Q: The target is a STAS domain-containing protein from Actinomycetospora: MTATFETRALYGPPRPVLVISVIGEIDRTNDDELRRHLHRTAAQRGSESFREQYGCSEPATAVVVDLRGATFVAGNALAFLARERDGTGRPLRLVLGPRGVVRRALAAAGLESDVELYDDVADAVLAEVTPET

The starting nanobody, numbered sequentially, is: QVQLQESGGGLVQAGGSLRLSCAASGRTSILNSTGWYRQAPGKERELVATILKSGKIYYADSVRGRFTIARDNAKNTVYLQMNSLNPEDTAVYYCNAIAVFTPEMRLVQYWGQGTQVTVSS

A: Every structure and effect on binding here comes from computational prediction, not measurement.

Q: Is binding impaired by K56R/P103D/L107M?

A: No, it's predicted to improve, and this mutant becomes the parent. In CDR2, R56 rests against target Y118, where lysine had no steady contact, and nearby S54 gains a hydrogen bond to target D123. In CDR3, M107 settles against target L10 and G12, while D103 keeps proline's hydrogen bond to target R8 through the backbone. No single substitution can take the credit.

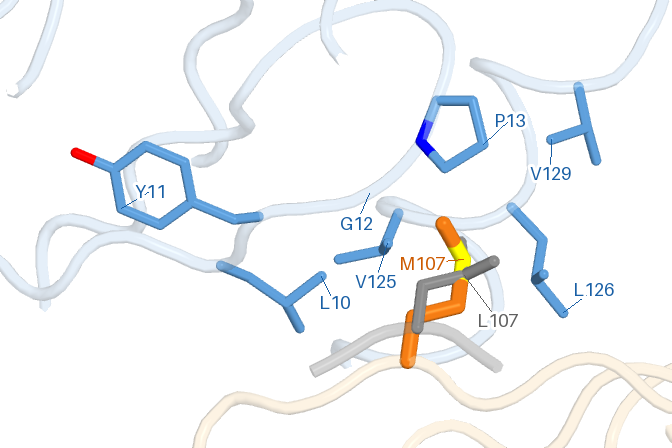
L107M near target L10, Y11 and G12, with the old side chain gray, the new one orange and target residues blue. In every panel, a dashed line is a polar contact in that particular model; the text counts only contacts that most of the models share.

Q: Would L52M/Y58H/R106P loosen the grip on the target?

A: Yes, the modelled grip loosens. M52 adds target T130, H58 adds target P131, and P106 meets target Y54. But the pose shifts and binder M105 loses target R8, L10 and V19, which may outweigh those gains.

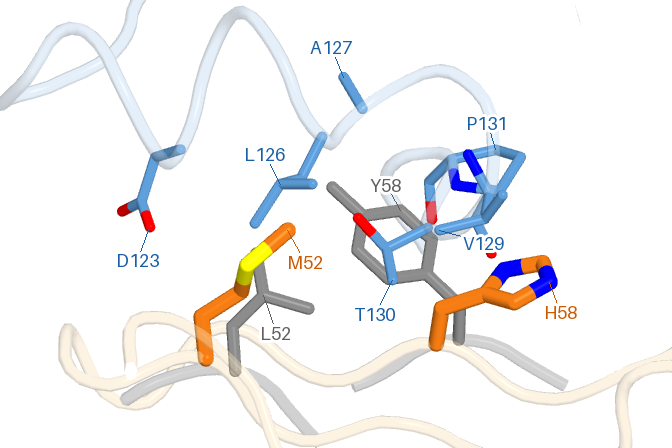
L52M and Y58H near target D123, L126, T130 and P131.

Q: Does N32S/S33N/R56S reduce affinity?

A: Yes, predicted affinity falls sharply, and no reliable pose emerges. In the parent, CDR1 residues N32 and S33 only graze target L126, while R56 lies against target Y118. Serine is probably too short to replace that arginine, but the cause can't be isolated.

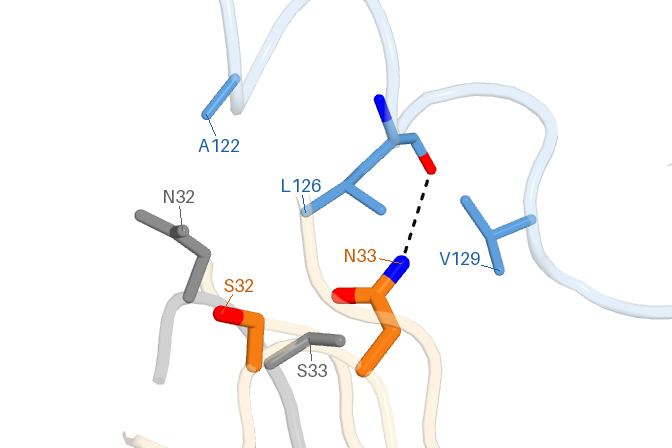
S33N and N32S near target A122, L126 and V129.

Q: What does N32K/D103Q do to affinity?

A: It reduces it in the prediction. K32 sits more fully against target A122 and L126, and binder M107 gains a backbone hydrogen bond with target Y11. However, position 103 loses its bond to target R8, and binder S54 and R56 lose target D123 and Y118.

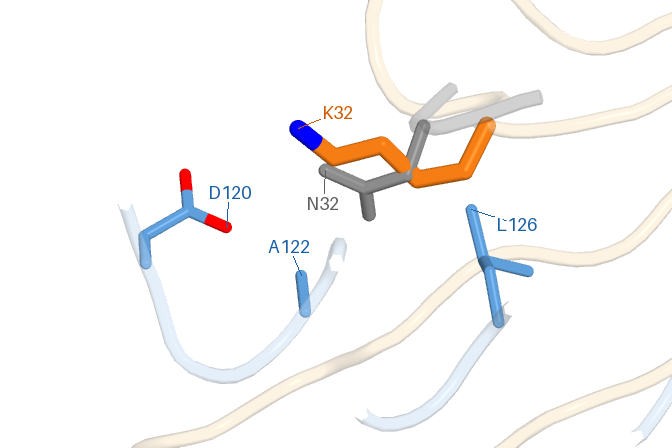
N32K near target D120, A122 and L126.

Q: Does S33D/R106N favour or disfavour binding?

A: It's predicted to disfavour it strongly, leaving the binder without a credible placement. S33 and R106 only brush target L126 and L10 respectively, so lost contacts explain little. A carboxylate beside that hydrophobic L126 may be costly.

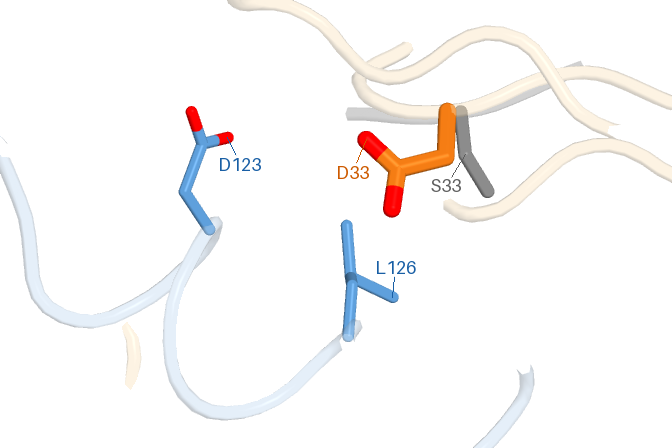
S33D near target D123 and L126, with the mutant laid onto the parent's pose.

Q: Is binding impaired by R56Q/Y58F?

A: No, predicted binding is about the same, and the parent stays. Q56 mostly lets go of target Y118, while F58 keeps target T130 and adds A127. The pose shifts, and binder M105 and M107 form backbone hydrogen bonds with target Y11, perhaps compensating.

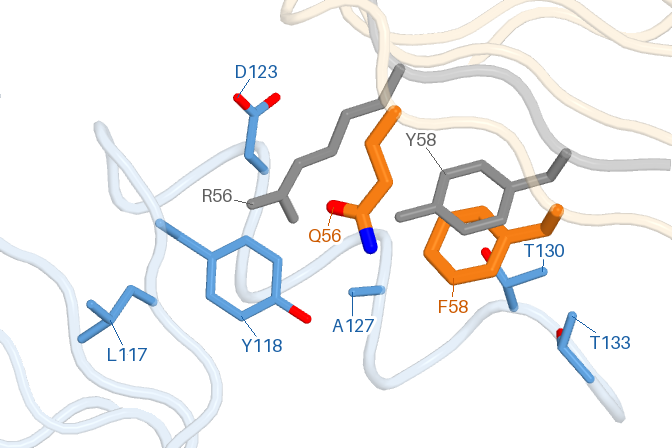
Y58F and R56Q near target Y118, A127 and T130.

Q: Would the R56Y/V100I mutant lose grip?

A: No, its expected grip is essentially unchanged, so it isn't kept. Y56 loses target Y118, while the larger I100 in CDR3 adds target V125 to valine's contacts with A122 and L126. Either the effects cancel or neither matters much.

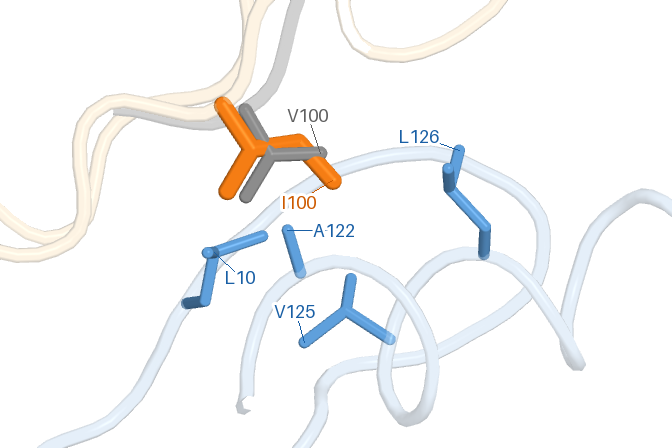
V100I near target A122, V125 and L126.

Q: Does L52N/A99S reduce affinity?

A: No, computed affinity increases, making this the new parent. L52 lay against target D123 and L126, whereas N52 hydrogen-bonds to D123. An amide plausibly suits that carboxylate better than a hydrocarbon does. Binder S33 also closes onto target L126, and Y58 onto P131. Position 99 has no steady contact either way, though an indirect effect is possible.

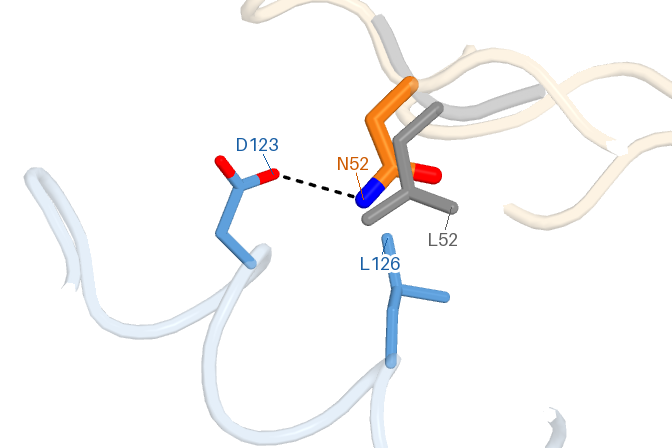
L52N near target D123 and L126.

Q: What does S33F/Y59I/M107H do to affinity?

A: It greatly lowers predicted affinity. F33 spreads from target L126 to G12, P13, V125 and V129, and H107 leaves target L10 for Y11, F50 and Y54. Position 59 stays out of contact. The pose shifts, costing binder L47 its contact with target T130 and R56 its hold on target Y118 and the L117 backbone. The new bulk may pry the binder out of place.

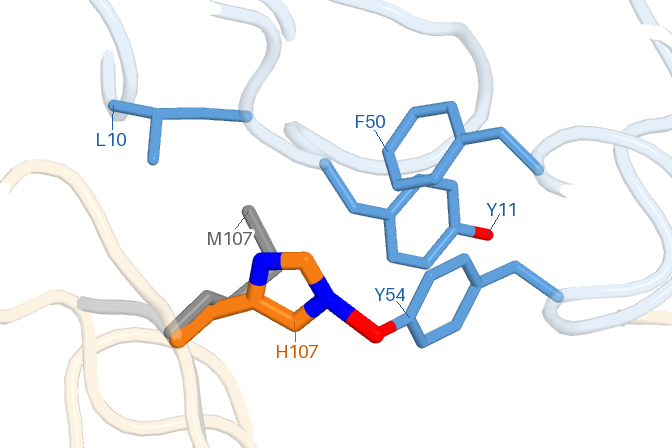
M107H near target Y11, F50 and Y54, with the parent laid onto the new pose.

Q: Comment on whether Y58D favours or disfavours binding.

A: It disfavours modelled binding. The tyrosine ring covers target T130 and P131, while aspartate makes no steady contact. Binder S33, L47 and R56 also lose contacts. Since phenylalanine was tolerated earlier, the ring probably matters more than the hydroxyl.

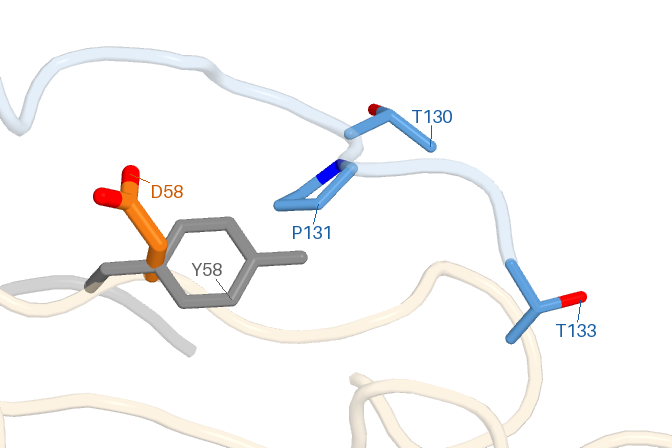
Y58D near target T130, P131 and T133.

Q: Is binding impaired by V100K?

A: Yes, severely, according to the prediction. Valine nestles against A122 and L126 on the target helix, whereas lysine finds no lasting contact and the binder adopts a different pose. This nonpolar patch likely cannot accommodate a long, charged side chain.

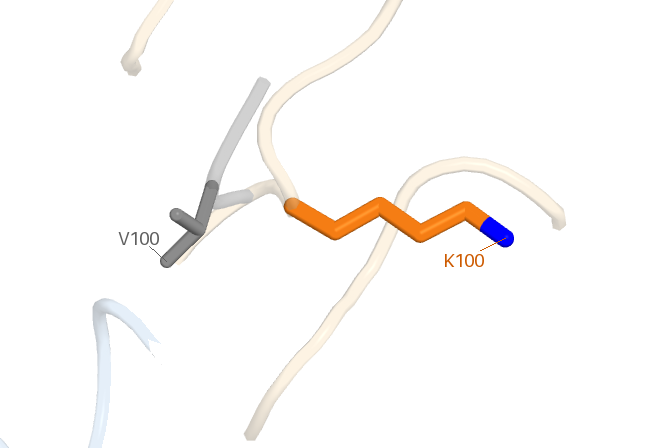
V100K, with the parent laid onto the new pose and no target residue close enough to draw.

Q: Would N32D/N52L/M105L loosen the grip?

A: Yes, the predicted grip is far looser. D32 remains marginal, and L52 gives up the hydrogen bond to target D123. M105 spanned target R8, A9, L10 and V19, but the shorter, branched leucine reaches only R8. A new salt bridge between binder R64 and target E132 does not rescue the mutant.

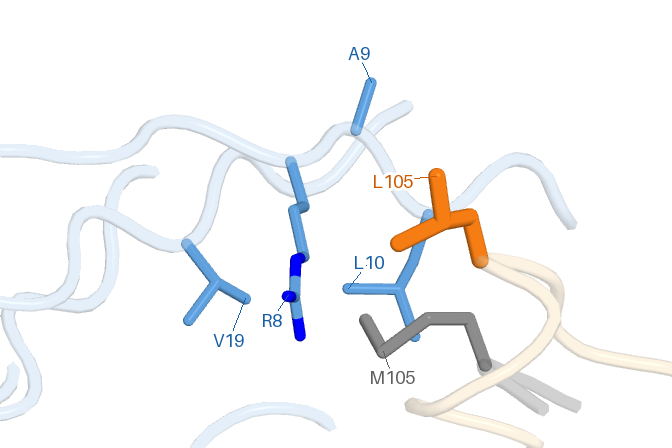
M105L near target R8, A9, L10 and V19.

Q: Does N52L/Y58P/D103P reduce affinity?

A: Yes, computed affinity decreases. L52 again forfeits the hydrogen bond to target D123, P58 leaves target T130 and P131, and P103 only skims target R8 as the pose shifts. Proline held the R8 bond in the starting design, so that loss seems to depend on context.

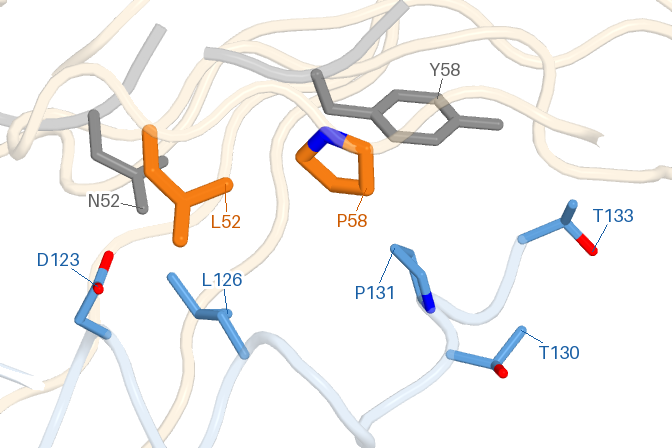
Y58P and N52L near target D123, L126, T130 and P131.

Q: What does N32Q/S33D/Y58S do to affinity?

A: It cuts predicted affinity drastically, with no dependable pose. The mutant removes the ring that covered target T130 and P131 and again puts aspartate at 33, which faces target L126. Both are plausible causes, and N32Q can't be excluded.

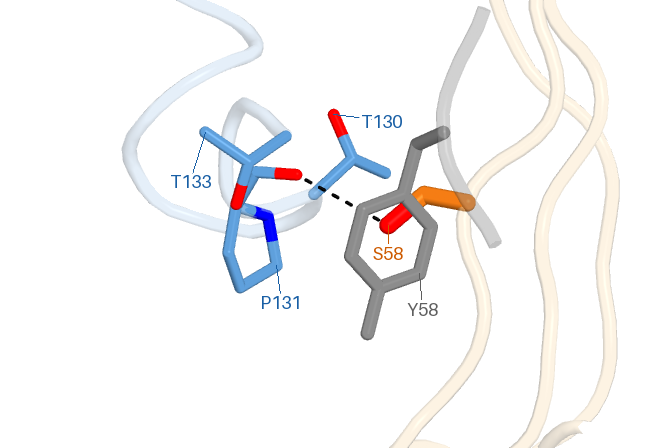
Y58S near target T130, P131 and T133.

Q: Does R106L favour or disfavour binding?

A: It's predicted to favour it, and the mutant becomes the parent. Arginine hardly touched target L10, while leucine lies against target Y54, whose ring offers a suitable surface for a nonpolar side chain. Binder N52 gains target L126, V100 gains V125, and M107 trades L10 for P13. Proline also reached Y54 in a weaker mutant, so that contact alone is no guarantee.

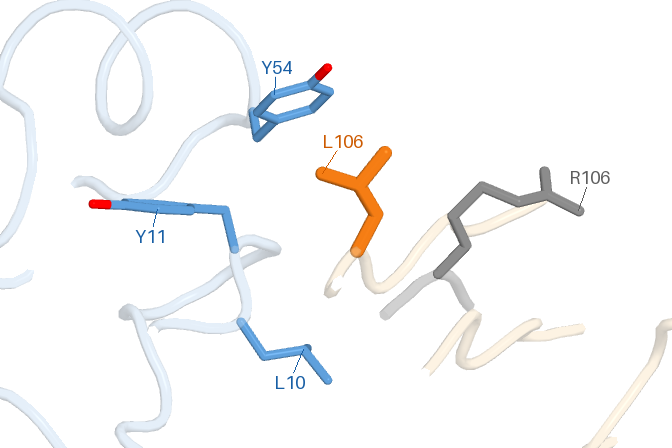
R106L near target L10, Y11 and Y54.

Q: Is binding impaired by V100P/D103P?

A: Yes, modelled binding is badly impaired. The pose changes: position 100 leaves target A122, V125 and L126 and only grazes R68, while position 103 trades its bond to target R8 for contact with I23. Two more prolines may distort CDR3.

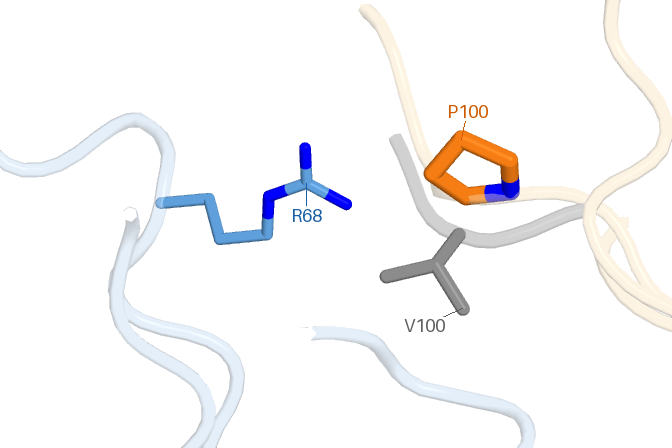
V100P near target R68, with the parent laid onto the new pose.

Q: Would the M105F/Q109V mutant lose grip?

A: Yes, its expected grip is much weaker. F105 keeps target R8, L10 and the backbone bond with Y11 but loses A9 and V19, and binder D103 loses its bond to R8. V109 sits closer against target P13 than glutamine did. A rigid ring may fit the target's strands less well than flexible methionine.

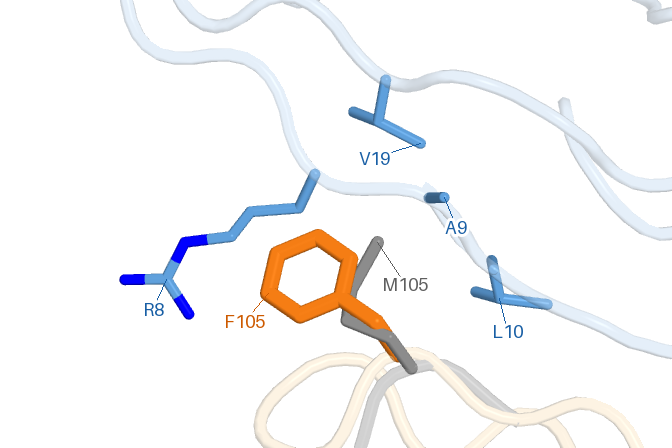
M105F near target R8, A9, L10 and V19.

Q: Which design is best overall?

A: The one carrying L52N/K56R/A99S/P103D/R106L/L107M. Its predicted binding is far better than the starting design's, though confidence in the interface is only moderate.

Its sequence is: QVQLQESGGGLVQAGGSLRLSCAASGRTSILNSTGWYRQAPGKERELVATINKSGRIYYADSVRGRFTIARDNAKNTVYLQMNSLNPEDTAVYYCNAISVFTDEMLMVQYWGQGTQVTVSS

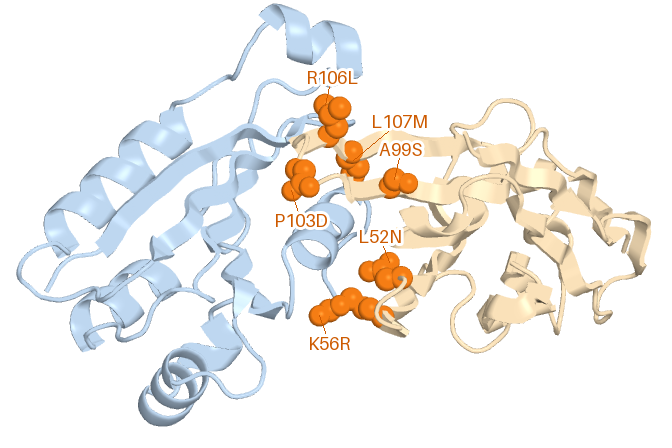
The final complex, with the target pale blue, the binder pale orange and side chains that differ from the start as orange spheres.

Q: What does this target want from a binder?

A: The predictions favour nonpolar CDR3 side chains on the target helix: I98 against L126, and valine or isoleucine at 100 against A122, V125 and L126. Further along, they favour methionine at 105 across target R8 to L10 and V19, and leucine at 106 against target Y54. Backbone hydrogen bonds tie binder 103 to target R8, and binder 105 and 107 to target Y11.

In CDR2, they favour small polar partners for target D123, namely N52 and S54, and a six-membered aromatic ring at 58 over target T130. R56 against target Y118 appears more negotiable.

The clearest things to avoid are lysine at 100 and aspartate at 58, each tested alone. Proline at 100 and replacements for S33 or M105 also fare badly in the predictions, but only ever appear alongside other substitutions. Extra contacts that displace the established ones tend not to pay.